The starting design was a 124-residue nanobody modelled against PurS, a subunit of phosphoribosylformylglycinamidine synthase. It sat with CDR3 along a target strand, while CDR1 and CDR2 met a neighbouring helix. The structures and binding effects described here are plausible estimates from computation, and none was measured.

Target sequence: MAINGKTRAMKARVTVTLKNGVLDPQGKAIEGALGALGFDGINGVRQGKVFDVELSDRDAAKAREELTAMCEKLLANTVIENYAIEIL

Starting binder sequence: QVQLVESGGGSVQAGGSLRLSCAASGSISSFAAMAWFRQAPGKGREGVAVIGIKTYYADAVKGRFTISQDNAKNTLYLQMNSLKPEDTAMYYCAAASTYYSNRDPFSISLYDYWGQGTQVTVSS

Predicted complex (target, then binder):
Amino acid sequence: MAINGKTRAMKARVTVTLKNGVLDPQGKAIEGALGALGFDGINGVRQGKVFDVELSDRDAAKAREELTAMCEKLLANTVIENYAIEIL
Amino acid sequence: QVQLVESGGGSVQAGGSLRLSCAASGSISSFAAMAWFRQAPGKGREGVAVIGIKTYYADAVKGRFTISQDNAKNTLYLQMNSLKPEDTAMYYCAAASTYYSNRDPFSISLYDYWGQGTQVTVSS
């Protein structure tokens, strides 16, 4: 689908990961399941989330501020998670 | 491929001003951060100012230097006022595609793209 010549969507990739030292029970469960499937030498699994965010055209500085707010308010629990924002 | 080209360096007396420019070959609005670094002879490269999601200044330049950008011109600027001999260095423009909530914005390893540098010399 062609983007209107007046506006262009901004794309960002948000990666959310647990802070060091935070327990990951789901990662631990996945580690065990991988062992049961026959994969040896698994010394830990920690999962994260990836969000591909598309924004309608707007000022780039505003978009970056909004992406930070999205992470702080919803996409990440900043008590236990870090996030990274890559502009695509 | 992104290219960054600095200009505006030169020699000035202490107390003077210079404005550095960094022209980008692609849209600067596509970076999470842009920054100025500097390297004095015999020293490591150090951060000067960062603009992007947030704006940061090194303590040594606060109140004297201003980082800004013009998206229409794809240009990053560093306005340097009240220059001191200690500001003598090669100044580098840098850009990062990714912002990290848990990393020092002045870490060299955050920046994926670098210019060749422009020399600033401040005489007493």

Residues are numbered sequentially along each chain, not by an antibody scheme. In CDR3, binder S97, Y99 and S101 made backbone-to-backbone hydrogen bonds with target I87, I85 and Y83, respectively, much as strands pair in a sheet. On the helix, target R64 hydrogen-bonded to the backbone of binder S29 and F31, and binder I53 rested against target R64 and T68, as well as the strand's I85. Each mutant was made from the running best, initially this design.

## Mutant 1: Y100D/S101Q

In CDR3, Y100 lay against target A84. S101 nestled against target Y83 and hydrogen-bonded to its backbone through both main chain and side chain. The Y100D/S101Q variant's predicted affinity was far lower than that of the running best. No reliable binding pose emerged. Losing an aromatic ring or crowding the serine's site could each have disturbed the strand pairing, but the two effects could not be separated.

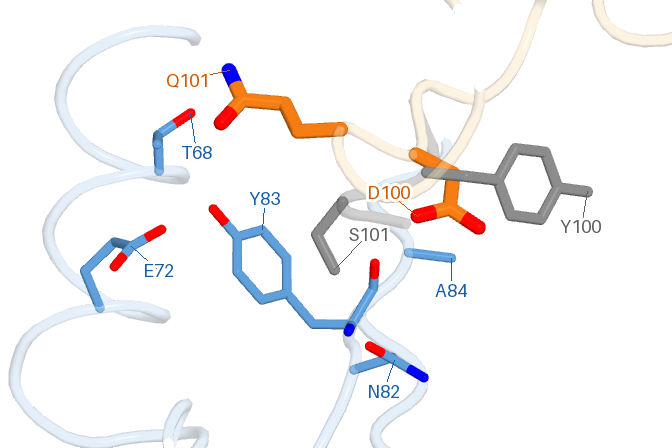
Y100D/S101Q laid onto the earlier design's pose near target T68, E72, N82, Y83 and A84, with old side chains gray, new ones orange and target residues blue. Throughout, dashed lines are the polar contacts of just the one model drawn; the description keeps to bonds found in a majority of the models.

## Mutant 2: S29A/S30R

In CDR1, the S29 backbone hydrogen-bonded to target R64, and S30 only grazed target I87. The computed verdict on S29A/S30R was improved binding, and it became the running best. The R30 backbone now bonded to target R64, while A29 brushed target A60 and R64. Elsewhere, binder S97 lost its bond to target I87, and binder T98 left target E86. Arginine's longer reach may have helped, though this pair alone could not assign the credit.

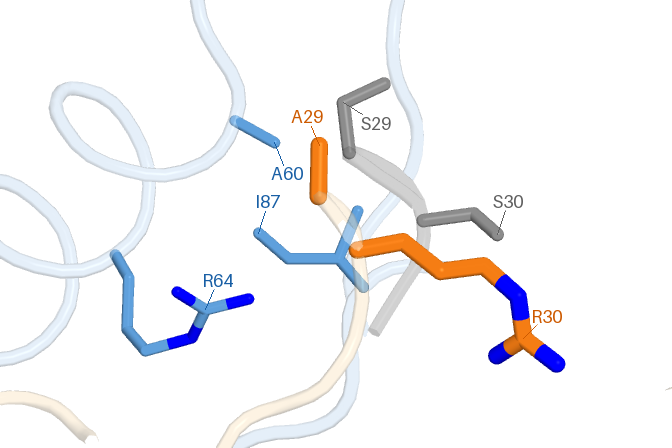
S29A/S30R with target A60, R64 and I87.

## Mutant 3: S101H/N102Q

S101 held target Y83, and its CDR3 neighbour N102 leaned on target N82. S101H/N102Q was predicted to be a much worse binder than the running best. H101 kept the backbone pairing and hydrogen-bonded to target E72 and Y83, while Q102 reached target K19 in place of N82. Binder T98 gained contact with target A84, but binder Y99 slipped off target Y83. The new polar contacts apparently did not make up for a poorer fit along the strand.

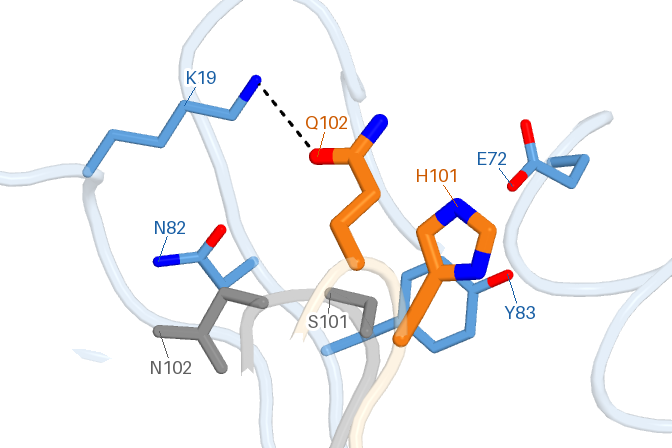
S101H/N102Q with target K19, E72, N82 and Y83.

## Mutant 4: S97K

By now S97, in CDR3, only skimmed target I85, E86 and I87. With S97K, modelled binding was enhanced, and the mutation was carried forward. K97 lay against target E86, and binder T98 settled onto target A84. A long, positive side chain probably suited the acidic glutamate, although no salt bridge was seen.

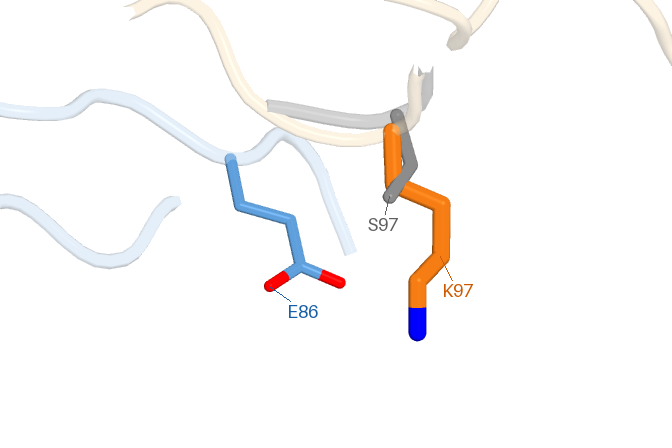
S97K with target E86.

## Mutant 5: S101T/N102T

These mutations replaced the serine bonded to target Y83 and the asparagine touching target N82. If S101T/N102T were made, binding would probably be severely compromised. The mutant could not be placed on the target with confidence. Threonine retains a hydroxyl but branches close to the backbone, which may have been awkward at either position.

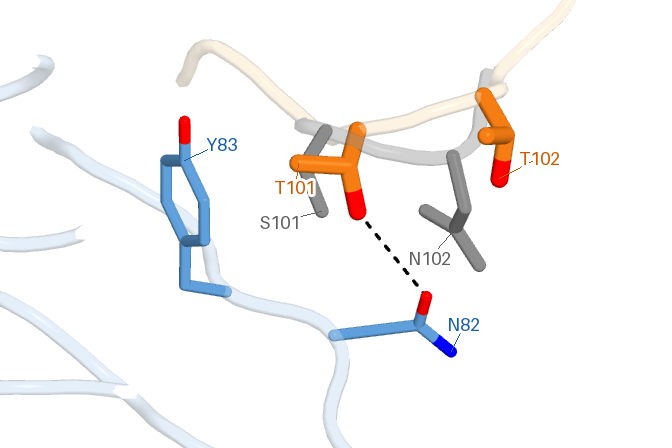
S101T/N102T with target N82 and Y83.

## Mutant 6: Y99P

Y99, in CDR3, rested against target Y83 and I85 and paired with the I85 backbone. The Y99P variant's computed affinity fell far below that of the running best, and no dependable pose was found. Proline lacks the amide hydrogen used in strand pairing, restricts the backbone and has no aromatic ring, so it likely undermined both of the tyrosine's roles.

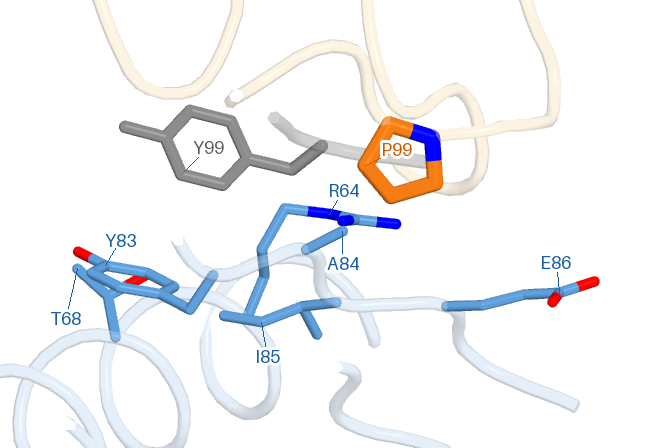
Y99P with target R64, T68, Y83, A84, I85 and E86.

## Mutant 7: A29G/S101H

In the running best, the A29 backbone hydrogen-bonded to target R64, and S101 held target Y83. For A29G/S101H, the predicted verdict was worsened binding. G29 made only glancing contact with target A60 and R64. H101 kept the bonds to the target Y83 backbone and spread onto target N82, which binder N102 no longer touched. The ring may have displaced its neighbour, or the glycine may have loosened CDR1.

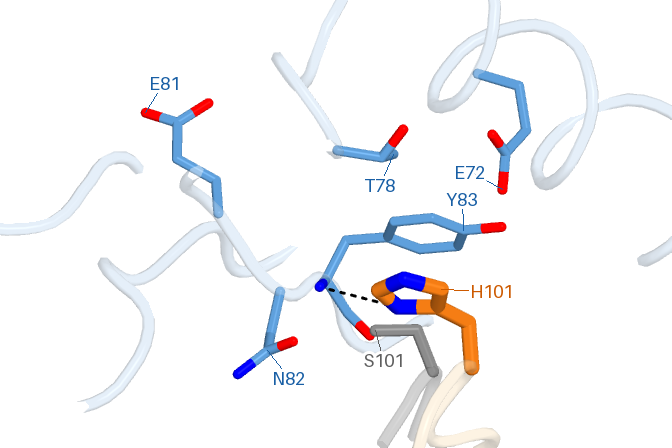
S101H with target E72, T78, E81, N82 and Y83.

## Mutant 8: Y99H/N102T

Y99 lay along target Y83 and I85, and N102 touched target N82. Y99H/N102T was modelled as a far poorer binder than the running best, with no trustworthy pose. The smaller, more polar histidine may have covered the strand less well. However, N102T had also been in mutant 5 and could have been responsible.

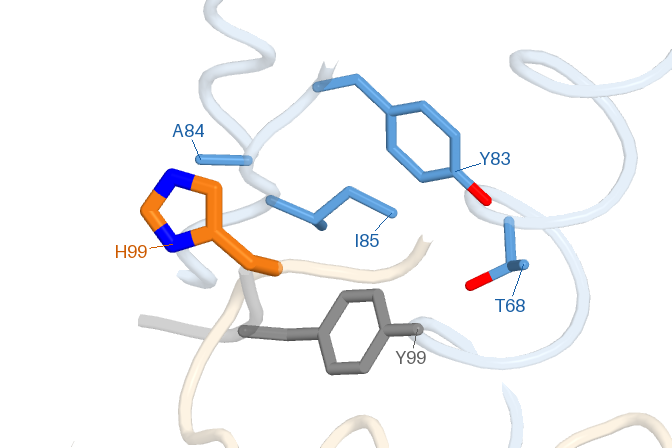
Y99H with target T68, Y83, A84 and I85.

## Mutant 9: R30D

In the running best, R30 bonded to target R64 through its backbone, lay against target I87 and hydrogen-bonded to the backbone of target L88. R30D diminished predicted binding. D30 kept only the bond to R64, and binder K97 lost contact with target E86. Aspartate was probably too short to reach the end of the strand, and its charge would be ill suited to the target's nearby C-terminus.

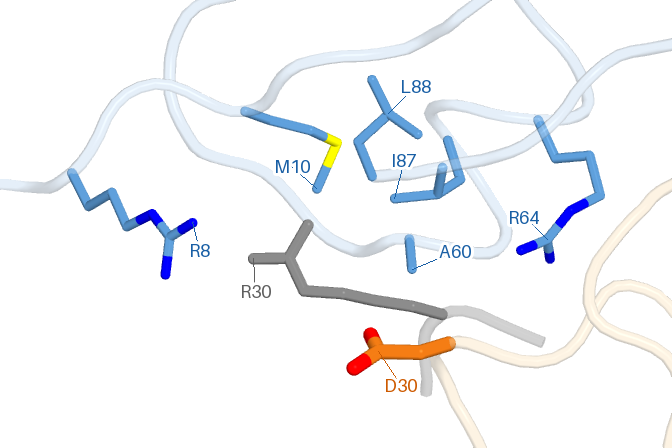
R30D with target R8, M10, A60, R64, I87 and L88.

## Mutant 10: R30G/S101G

R30 spanned target R64, I87 and L88, while S101 engaged target Y83. Making R30G/S101G would be expected to weaken binding drastically. Its placement on the target was left uncertain. Removing both side chains probably loosened the two ends of the interface at once.

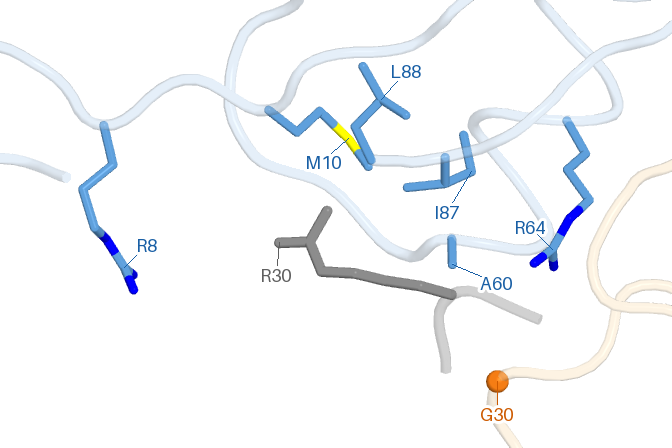
R30G with target R8, M10, A60, R64, I87 and L88.

## Mutant 11: I53Q/S107D

I53, in CDR2, leaned on target R64, whereas S107, in CDR3, had no lasting target contact. The I53Q/S107D variant's predicted affinity was higher than that of the running best, and both mutations were kept. Q53 stayed against target R64 and added a hydrogen bond to target T68; D107 remained out of contact. Glutamine's polar tip plausibly suited this face of the helix, though an indirect contribution from D107 could not be excluded.

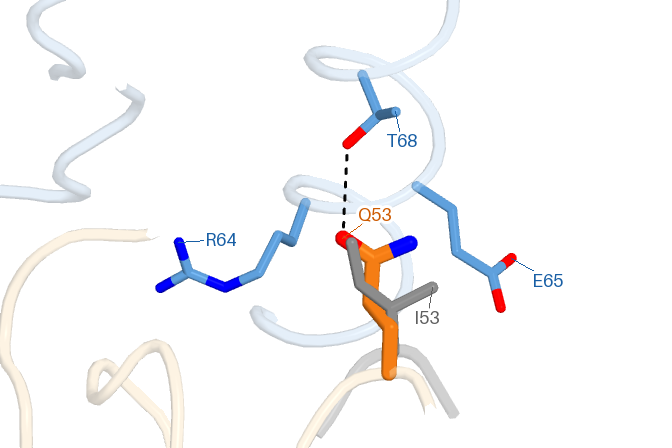
I53Q with target R64, E65 and T68.

## Mutant 12: F31Y/S101R

F31, in CDR1, now only brushed target R64, and S101 still held target Y83. The modelled verdict on F31Y/S101R was weaker binding. The Y31 backbone bonded to target R64. R101 kept the backbone pairing, lay against target T78 and Y83 and formed a salt bridge with target E72, but it approached the positive target K19 and lacked serine's side-chain bond to Y83. Binder Q53 also lost its packing against target R64, as did binder N102 against target N82. These costs may have outweighed the salt bridge.

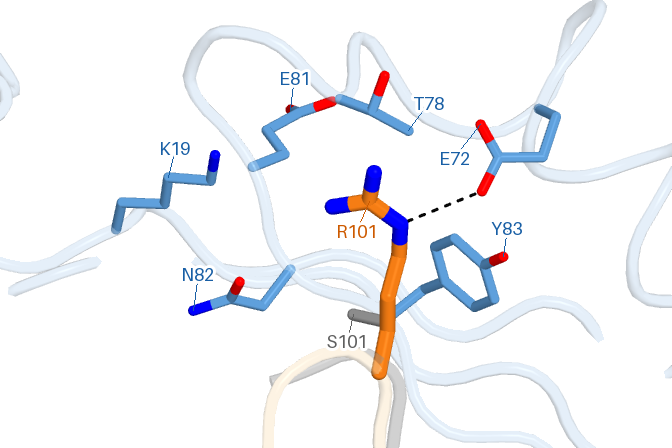
S101R with target K19, E72, T78, E81, N82 and Y83.

## Mutant 13: S101G

Here S101, with its close fit and hydrogen bonds to target Y83, was changed alone. S101G was computed to be a much worse binder than the running best. G101 scarcely met target Y83. Binder R30, Q53 and N102 lost their links to target L88, T68 and N82, respectively, although binder A32 and Y99 gained contact with target R64 and I85. Such widespread shifts suggested that the serine helped hold the whole binder in position.

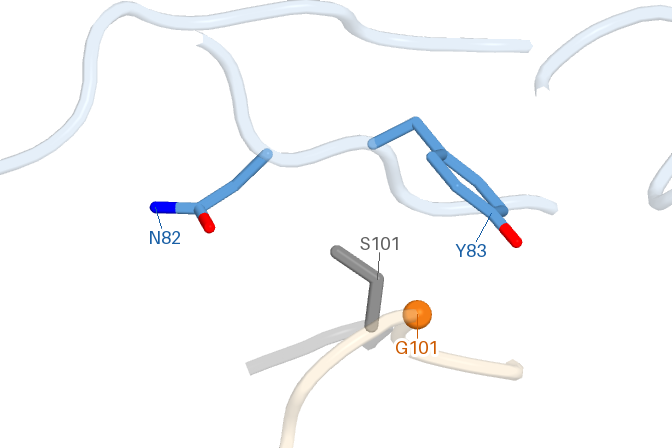
S101G with target N82 and Y83.

## Mutant 14: A29S

A29 at this stage lightly touched target A60. With A29S, which restored the original residue, predicted binding was essentially preserved, and the running best stayed unchanged. S29 merely skirted target A60 and R64. Either small residue seemed acceptable, which pointed to S30R as the likelier source of the gain in mutant 2.

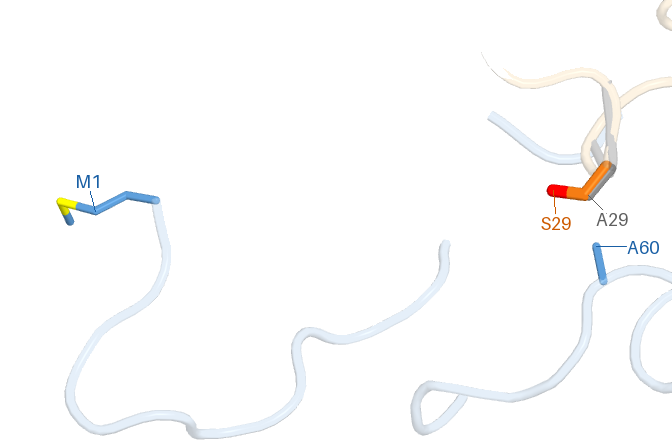
A29S with target M1 and A60.

## Mutant 15: S101A/N102E

S101 was bonded to target Y83, and N102 rested on target N82. If S101A/N102E were made, binding would probably be compromised. A101 retained the backbone pairing and contact with target Y83 but had no hydroxyl to bond with. E102 traded target N82 for a salt bridge with target K19. Once again, a charge pair beside the strand apparently failed to replace contacts on it.

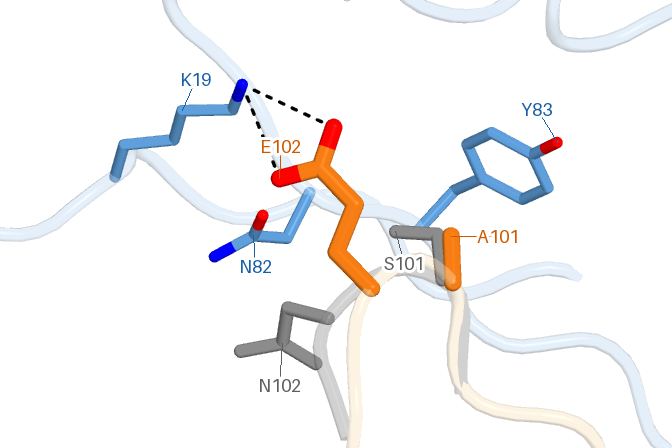
S101A/N102E with target K19, N82 and Y83.

## Mutant 16: F31L

F31 had only a marginal contact with target R64. The F31L variant's computed affinity was about the same as that of the running best, and it was not carried forward. L31 bonded to target R64 through its backbone, which requires no particular side chain. The aromatic ring therefore seemed dispensable.

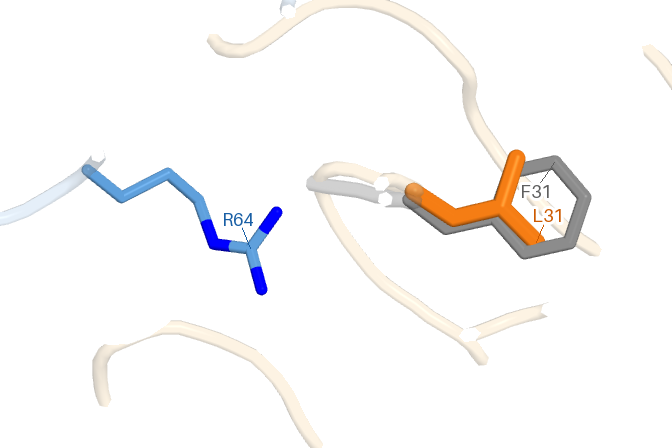
F31L with target R64.

## Mutant 17: S27M/S101E

S27, in CDR1, made no consistent target contact, while S101 gripped target Y83. The predicted verdict on S27M/S101E was greatly worsened binding, and no convincing pose was obtained. A larger, charged residue at the serine's snug site was the likelier cause, but S27M was never tried alone.

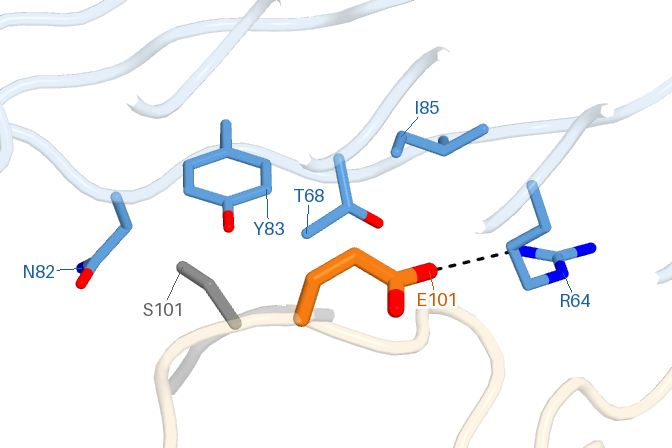
S101E with target R64, T68, N82, Y83 and I85.

## The resulting design and what PurS favors

The overall best was mutant 11, carrying S29A/S30R/I53Q/S97K/S107D. It was predicted to bind far better than the start, with moderate confidence in the modelled interface.

Final binder sequence: QVQLVESGGGSVQAGGSLRLSCAASGSIARFAAMAWFRQAPGKGREGVAVIGQKTYYADAVKGRFTISQDNAKNTLYLQMNSLKPEDTAMYYCAAAKTYYSNRDPFDISLYDYWGQGTQVTVSS

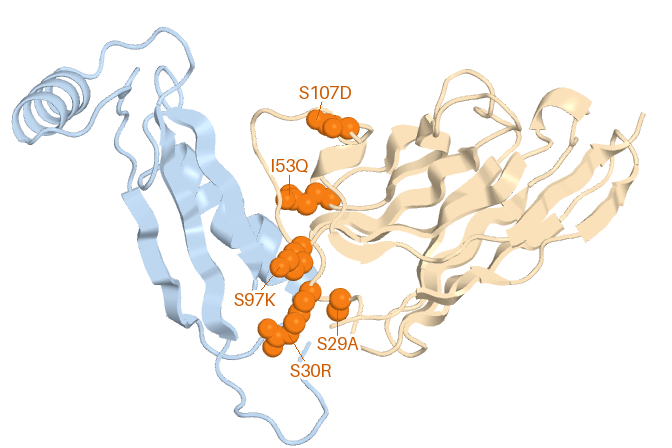
The whole final complex, with the target pale blue, the binder pale orange and side chains that differ from the start as orange spheres.

The predictions favored a CDR3 paired along the target strand, with binder Y99 and S101 bonded to the backbone of target I85 and Y83. Position 99 appeared to want a large aromatic residue, and position 101 a small one with a hydroxyl. Every mutant that replaced S101 fared worse, although only glycine was tried alone. Binder T98 and Y100 covered target A84, and N102 met target N82; Y100 and N102 looked worth keeping, but were changed only in pairs.

Around this core, the predictions favored long side chains with charged or polar tips: arginine at binder position 30 reaching target I87 and L88, lysine at 97 beside target E86, and probably glutamine at 53 against target R64 and T68. Binder positions 29 and 31 tolerated conservative changes. The predictions argued against proline at 99, glycine or bulky residues at 101, aspartate at 30, and giving up strand contacts to reach target K19 or E72.